Engineer: The target is bacterial large ribosomal subunit protein uL29: MKRKELENFKTKPLPEVDKEVRLHEERLMNLKKDLVLGKVKNIREIRQIKKSLAQLLTIKRSRANTDK

The starting nanobody, numbered sequentially, is: QVQLQESGGGLVQAGGSLRLSCAASERLSSFGAMGWFRQGPGKEREFAAAIRWLGGSTYYADSVKGRFTISRDNDKNTVYLQMNSLKPDDTAVYYCAADPKYSILISPRPEDYDYWGQGTQVTVSS

The predicted pose of the binder on its target:
Amino acid sequence: MKRKELENFKTKPLPEVDKEVRLHEERLMNLKKDLVLGKVKNIREIRQIKKSLAQLLTIKRSRANTDK
Amino acid sequence: QVQLQESGGGLVQAGGSLRLSCAASERLSSFGAMGWFRQGPGKEREFAAAIRWLGGSTYYADSVKGRFTISRDNDKNTVYLQMNSLKPDDTAVYYCAADPKYSILISPRPEDYDYWGQGTQVTVSS
Repeated sequence: MKRKELENFKTKPLPEVDKEVRLHEERLMNLKKDLVLGKVKNIREIRQIKKSLAQLLTIKRSRANTDK
Repeated sequence: QVQLQESGGGLVQAGGSLRLSCAASERLSSFGAMGWFRQGPGKEREFAAAIRWLGGSTYYADSVKGRFTISRDNDKNTVYLQMNSLKPDDTAVYYCAADPKYSILISPRPEDYDYWGQGTQVTVSS
């Protein structure tokens, strides 16, 4: 995920962050399915999506800590 | 196989608004980006706006920035282009396009988009 996009999600409402997490999971699932079926060969995209998902989950965790 | 269907075009007076829709035959999660191109009379097809599936980043040509807004509705498999403050120079056939590849950057080049709609005419009268 681009640095500017990531910074934007740090200030967005948590429901919007949760929605973005679900969008990443859906894309990842479709790509993994296509990879198993031999339709998609770009493993780099799968790796990039996993990184973006981890970044989003870190933002969620960080904001939950600051609400304490 | 992939089909894109544009709607919402028509005739509108200068200063008016239109909302274009592009319905996809597959889920939007099958695409890395979707966007709109336009071709005015006697002009080359030019980039107008696009949106990334992941991250939701939007990109606009300078000629439409601030007046056009691209958005998506994942549940309806549809991408929208809200066009406000329309000018006669916005008169064109508007094409929906989709790029199946994931990319951090959206391309303004028509050659990088694999799927295209048939186009919808937008006419802005003075």

Analyst: Every structure and effect on binding here comes from computation, not experiment.

Engineer: Quick sanity check on p.Ser30Asp + p.Leu54Gly: gain, loss, or wash?

Analyst: A predicted loss. Neither this candidate nor the starting design settles into a reliable pose, so contacts cannot explain it. The start remains the incumbent.

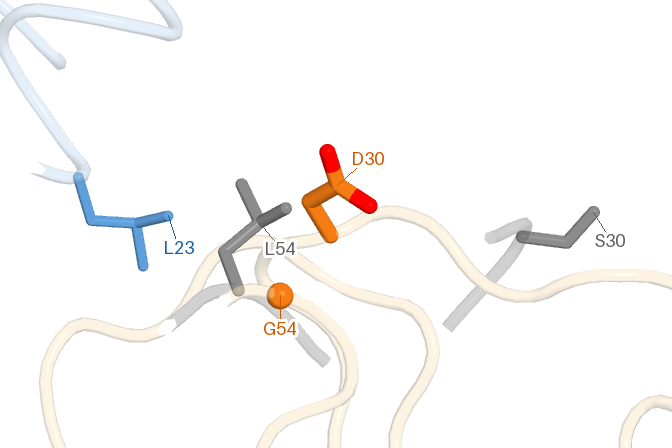
Mutations p.Ser30Asp + p.Leu54Gly near target Leu23, old binder overlaid on the new pose, with old side chains gray, new ones orange and target residues blue. In every panel, a dashed line is a polar contact in that particular model; the text goes by what most predictions agree on, which may be fewer bonds.

Engineer: Does p.Arg52Leu weaken binding?

Analyst: No, predicted binding looks unaffected. Removing this CDR2 charge leaves the placement uncertain, and the mutation is dropped.

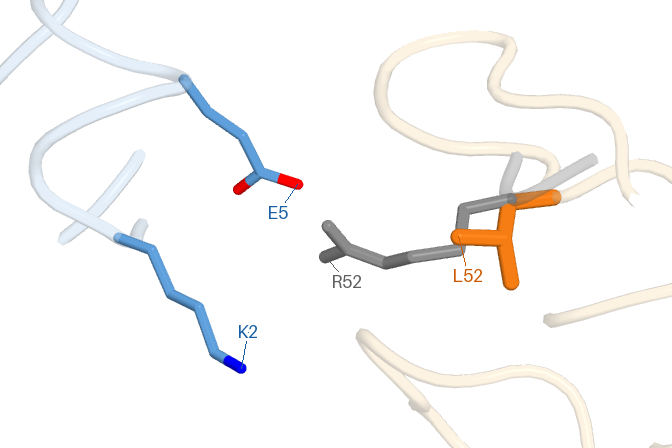
Mutation p.Arg52Leu with target Lys2 and Glu5.

Engineer: Tell me whether p.Trp53Tyr tends to improve or spoil binding.

Analyst: It improves predicted binding, and a credible pose appears. In CDR2, Tyr53 rests against target Leu23 and Arg27 and hydrogen-bonds to the Leu23 backbone. A smaller ring tipped with a hydroxyl seems to suit this helix. This becomes the incumbent.

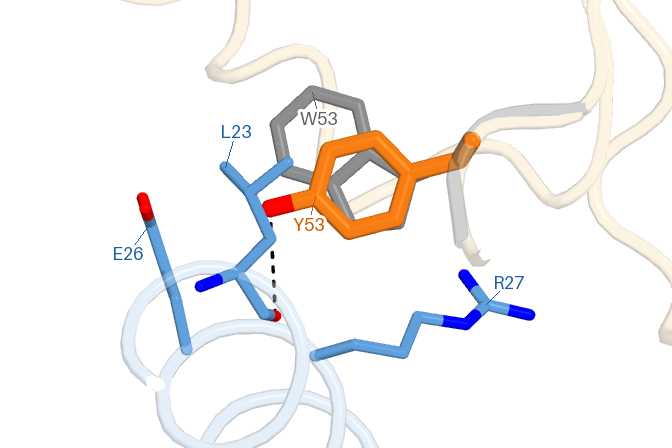
Mutation p.Trp53Tyr with target Leu23, Glu26 and Arg27.

Engineer: Gain, loss, or wash for p.Gly32Val + p.Gly55Ser?

Analyst: A large predicted loss, with no dependable pose. Gly32 in CDR1 grazed target Arg27, while the Gly55 backbone in CDR2 hydrogen-bonded to target Glu20. Either replacement could be responsible, and neither is kept.

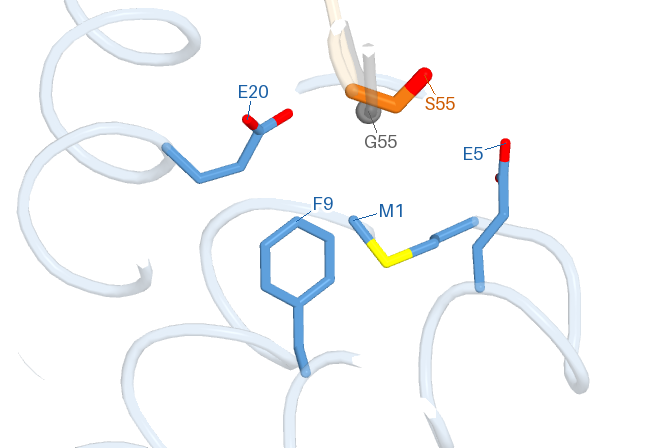
Mutation p.Gly55Ser with target Met1, Glu5, Phe9 and Glu20.

Engineer: Does p.Ser29Phe + p.Tyr53Ile weaken binding?

Analyst: Yes, severely in the prediction, and the pose becomes unreliable. Ser29 in CDR1 hydrogen-bonded to target Glu26 and Asn30, and Tyr53 to the target's Leu23 backbone. Neither new side chain can make such bonds, which may contribute. The incumbent stays.

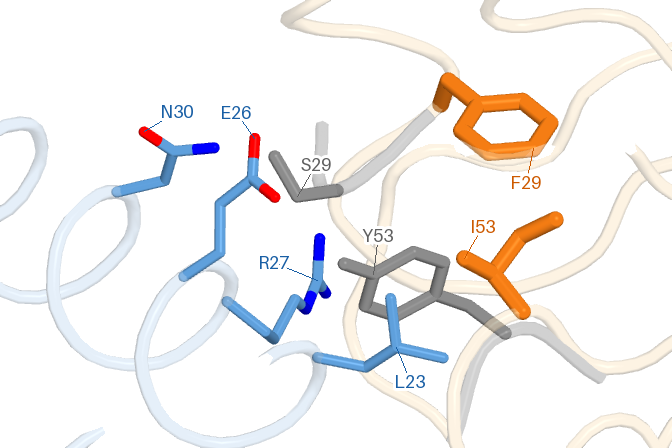
Mutations p.Ser29Phe + p.Tyr53Ile, overlaid on the earlier pose, with target Leu23, Glu26, Arg27 and Asn30.

Engineer: Does p.Gly32Arg + p.Ser57Arg tend to improve or spoil binding?

Analyst: It improves predicted binding, and both arginines carry forward. Arg32 brushes target Arg27 and Glu45, while Arg57 in CDR2 gives up serine's hydrogen bonds to target Glu5 for a glancing contact. Elsewhere, binder Tyr102 gains contacts with target Asp34 and Val40, though three other hydrogen bonds disappear, including Tyr53's. Nearby glutamates may favor the added positive charge, but the contacts give no clear explanation.

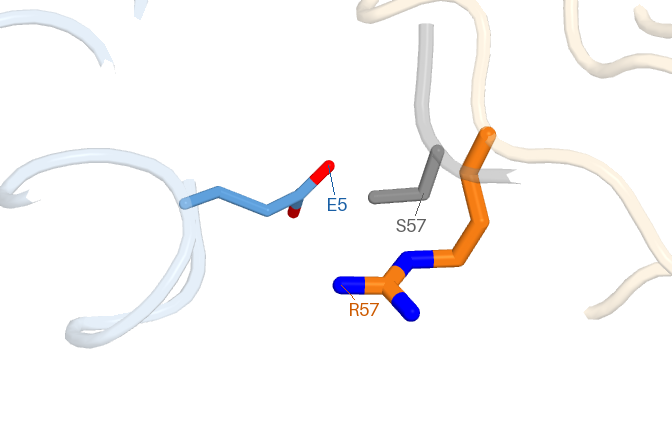
Mutation p.Ser57Arg with target Glu5.

Engineer: Quick check on p.Ser29Tyr: gain, loss, or wash?

Analyst: A large predicted loss, so it is rejected. Serine's side chain and backbone made hydrogen bonds across target Glu26, Arg27 and Asn30. With tyrosine there is no trustworthy pose, perhaps because that network is disturbed in this design.

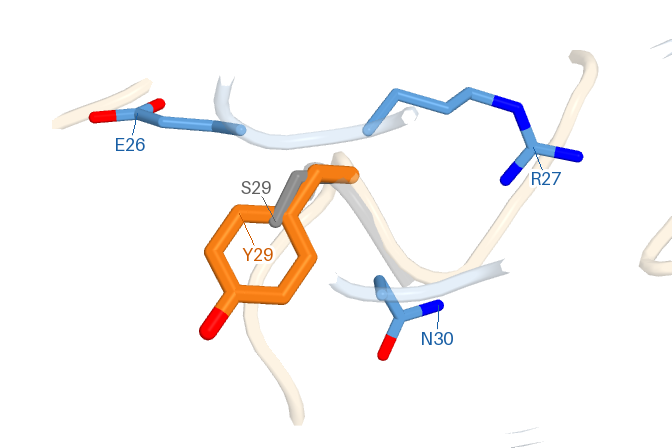
Mutation p.Ser29Tyr with target Glu26, Arg27 and Asn30.

Engineer: Does p.Ser29Tyr + p.Ser30Asn weaken binding?

Analyst: Yes, predicted binding falls sharply, although a pose forms. Tyr29 lies against target Glu26 and Asn30 without serine's hydrogen bonds to them. The binder's new Asn30 bonds to the target's Asn30, but the salt bridge from binder Arg27 to target Glu26 goes. The incumbent holds.

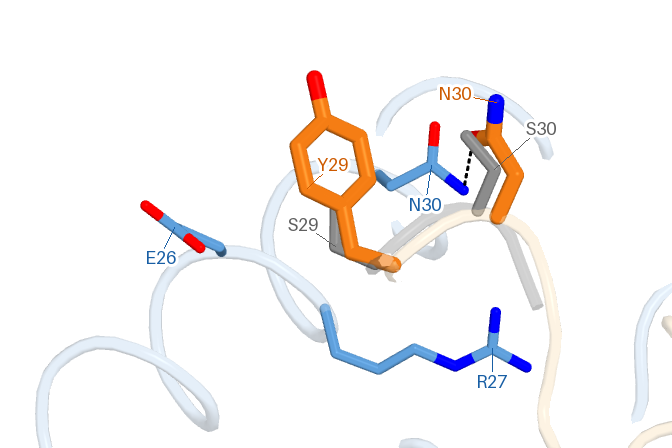
Mutations p.Ser29Tyr + p.Ser30Asn with target Glu26, Arg27 and Asn30.

Engineer: Let me know whether p.Ser29Tyr + p.Ser103Gly improves or spoils binding.

Analyst: It seems to do neither in the prediction. The pose shifts, putting Tyr29 against target Asn30, Leu31 and Asp34, with a hydrogen bond to the last. Position 103 in CDR3 loses its slight contact with target Glu45. New salt bridges to target Lys41 and Glu20 may offset those lost to Glu26 and Glu5. Neither mutation is kept.

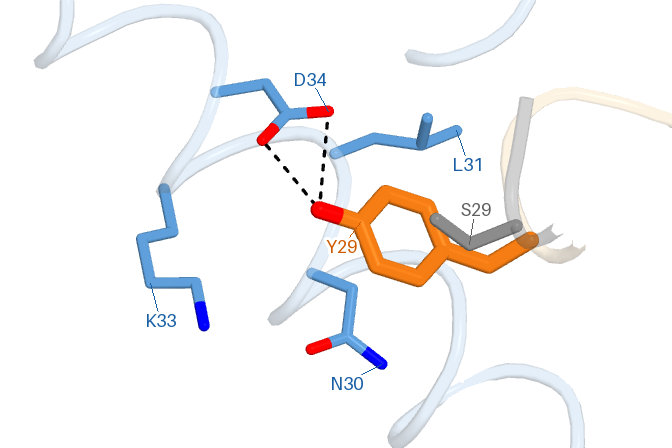
Mutation p.Ser29Tyr, old binder overlaid on the new pose, with target Asn30, Leu31, Lys33 and Asp34.

Engineer: And p.Lys101Gly + p.Ile104Gln: gain, loss, or wash?

Analyst: A predicted gain, making this CDR3 pair part of the incumbent. Ile104 had no stable contact, whereas glutamine's amide hydrogen-bonds to target Asn42. Position 101 touches the target only lightly either way, though removing lysine might ease repulsion from target Arg27. The binder's Pro100 backbone regains a bond to that arginine, while Tyr102 leaves target Asp34. The credit cannot be divided.

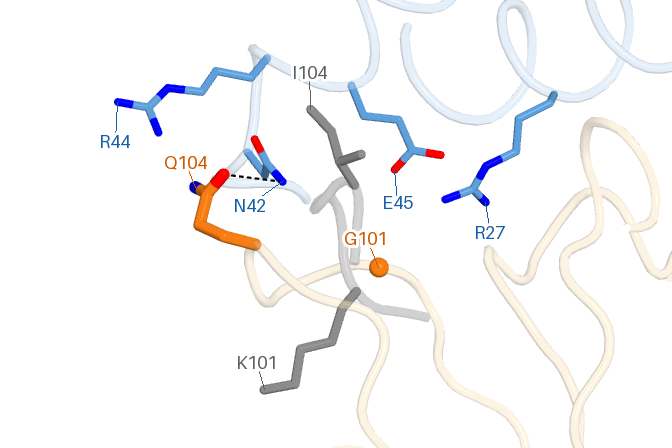
Mutations p.Lys101Gly + p.Ile104Gln with target Arg27, Asn42, Arg44 and Glu45.

Engineer: On this incumbent, does p.Ser29Tyr weaken binding?

Analyst: No, predicted binding looks unaffected. Tyrosine again trades hydrogen bonds to target Glu26 and Asn30 for packing, and binder Arg27 loses its salt bridge, while binder Arg32 settles against target Glu45. The mutation's cost evidently depends on the surrounding sequence. Ser29 stays.

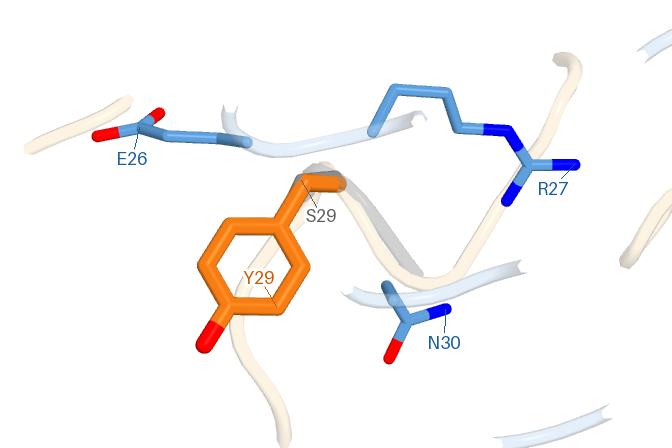
Mutation p.Ser29Tyr with target Glu26, Arg27 and Asn30.

Engineer: Would p.Leu54Arg + p.Gly55Phe improve or spoil binding?

Analyst: It improves predicted binding, and both carry forward. Leu54 lay against target Leu23, His24, Arg27 and Ile49. Arginine keeps the His24 and Ile49 contacts, adding a salt bridge to target Glu45 and a hydrogen bond to Gln48. Phe55 preserves the backbone bond to target Glu20, and its ring nestles among Met1, Phe9, Glu20, His24, Ser52 and Leu56. Charge pairing and filling a partly hydrophobic hollow plausibly both help.

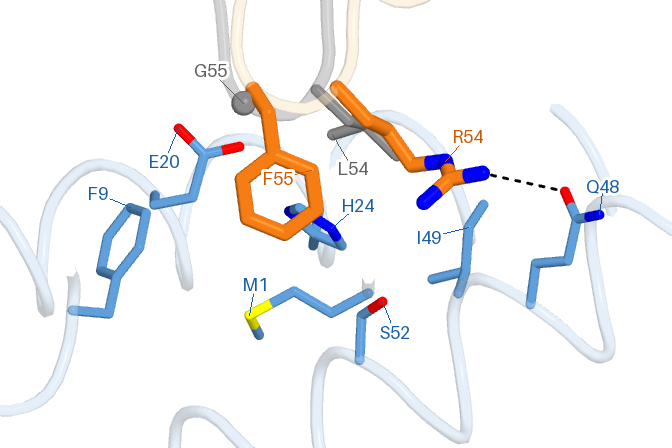
Mutations p.Leu54Arg + p.Gly55Phe with target Met1, Phe9, Glu20, His24, Gln48, Ile49 and Ser52.

Engineer: Sanity check on p.Arg27Val + p.Arg32Tyr: gain, loss, or wash?

Analyst: A predicted loss. Valine in CDR1 cannot keep arginine's salt bridge to target Glu26 and merely skims target Asn30. Binder Ser29 also loses its bond to Glu26. Tyr32 still leans on target Glu45, but without a complementary charge. Both arginines stay.

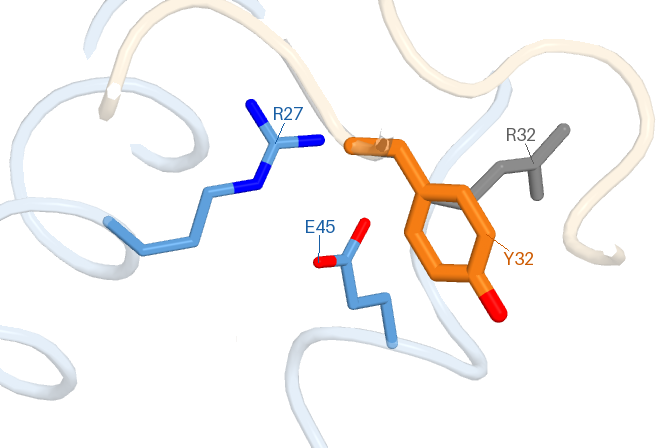
Mutation p.Arg32Tyr with target Arg27 and Glu45.

Engineer: Does p.Arg32Tyr + p.Tyr53Trp weaken binding?

Analyst: Yes, the predicted drop is large. Tyr32 hardly reaches target Glu45. Trp53 touches more of the target, adding His24, Ile49 and a hydrogen bond to Glu45, but loses the bond to the Leu23 backbone. Binder Arg54 also leaves target Gln48 and Ile49. The bigger ring may displace its neighbor, though its effect is not isolated here. The incumbent stands.

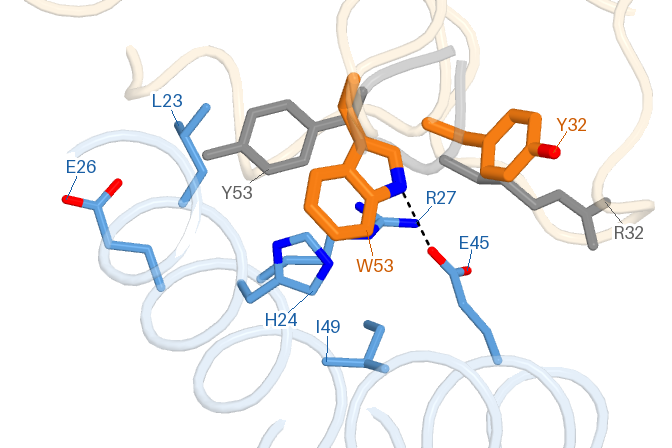
Mutations p.Arg32Tyr + p.Tyr53Trp with target Leu23, His24, Glu26, Arg27, Glu45 and Ile49.

Engineer: Tell me whether p.Arg32Gly + p.Phe55Gly improves or spoils binding.

Analyst: It badly spoils predicted binding, leaving no convincing pose, and is discarded. It removes both the arginine against target Glu45 and the ring in the hollow. An earlier incumbent docked with both glycines, so reliance on these side chains probably depends on the other mutations.

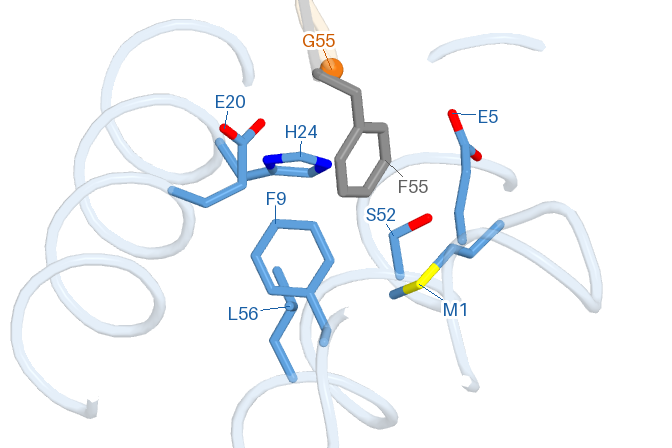
Mutation p.Phe55Gly, overlaid on the earlier pose, with target Met1, Glu5, Phe9, Glu20, His24, Ser52 and Leu56.

Engineer: Gain, loss, or wash with p.Phe55Asn + p.Ile106Leu?

Analyst: A predicted loss, so neither is kept. Asn55 touches target Met1 and hydrogen-bonds to His24, but gives up the ring's broad packing. Position 106 in CDR3 makes no lasting contact either way, so the emptier hollow is the likelier cause.

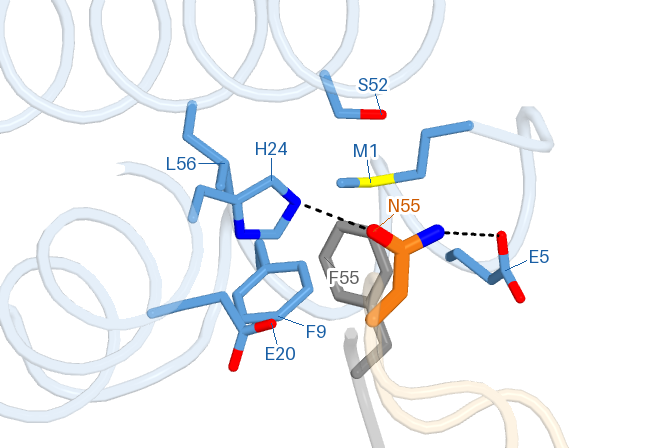
Mutation p.Phe55Asn with target Met1, Glu5, Phe9, Glu20, His24, Ser52 and Leu56.

Engineer: Which design comes out best overall?

Analyst: The one carrying p.Gly32Arg + p.Trp53Tyr + p.Leu54Arg + p.Gly55Phe + p.Ser57Arg + p.Lys101Gly + p.Ile104Gln. Its predicted binding is far better than the start's, with moderate confidence in the interface: QVQLQESGGGLVQAGGSLRLSCAASERLSSFRAMGWFRQGPGKEREFAAAIRYRFGRTYYADSVKGRFTISRDNDKNTVYLQMNSLKPDDTAVYYCAADPGYSQLISPRPEDYDYWGQGTQVTVSS

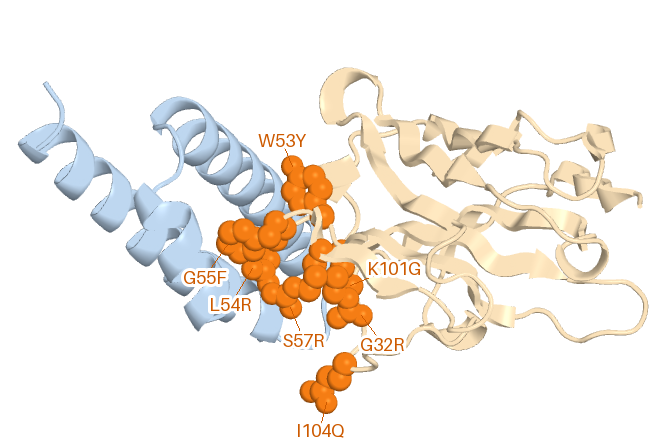
The final complex, target pale blue and binder pale orange, with side chains that differ from the start as orange spheres.

Engineer: What does this target want from a binder?

Analyst: The predictions favor an interface carried by CDR2 and CDR1. That means tyrosine at binder position 53 against target Leu23 and Arg27, and phenylalanine at 55 in the hollow lined by target Met1, Phe9 and Leu56. Arginines at binder 27, 54 and 57 form salt bridges with target Glu26, Glu45 and Glu5 respectively, although Arg57 also sits near the like charge of target Lys2. Binder Arg32 rests against Glu45, and a small, polar serine at 29 bonds to target Glu26 and Asn30. CDR3 adds less, with Pro100 bonding to target Arg27 and Tyr102 lying against Lys39.

The predictions argue against tryptophan at 53, shrinking Phe55 or removing the CDR1 arginines, though much of that evidence comes from paired mutations. Aromatic rings at 29 are neutral at best and sometimes very costly.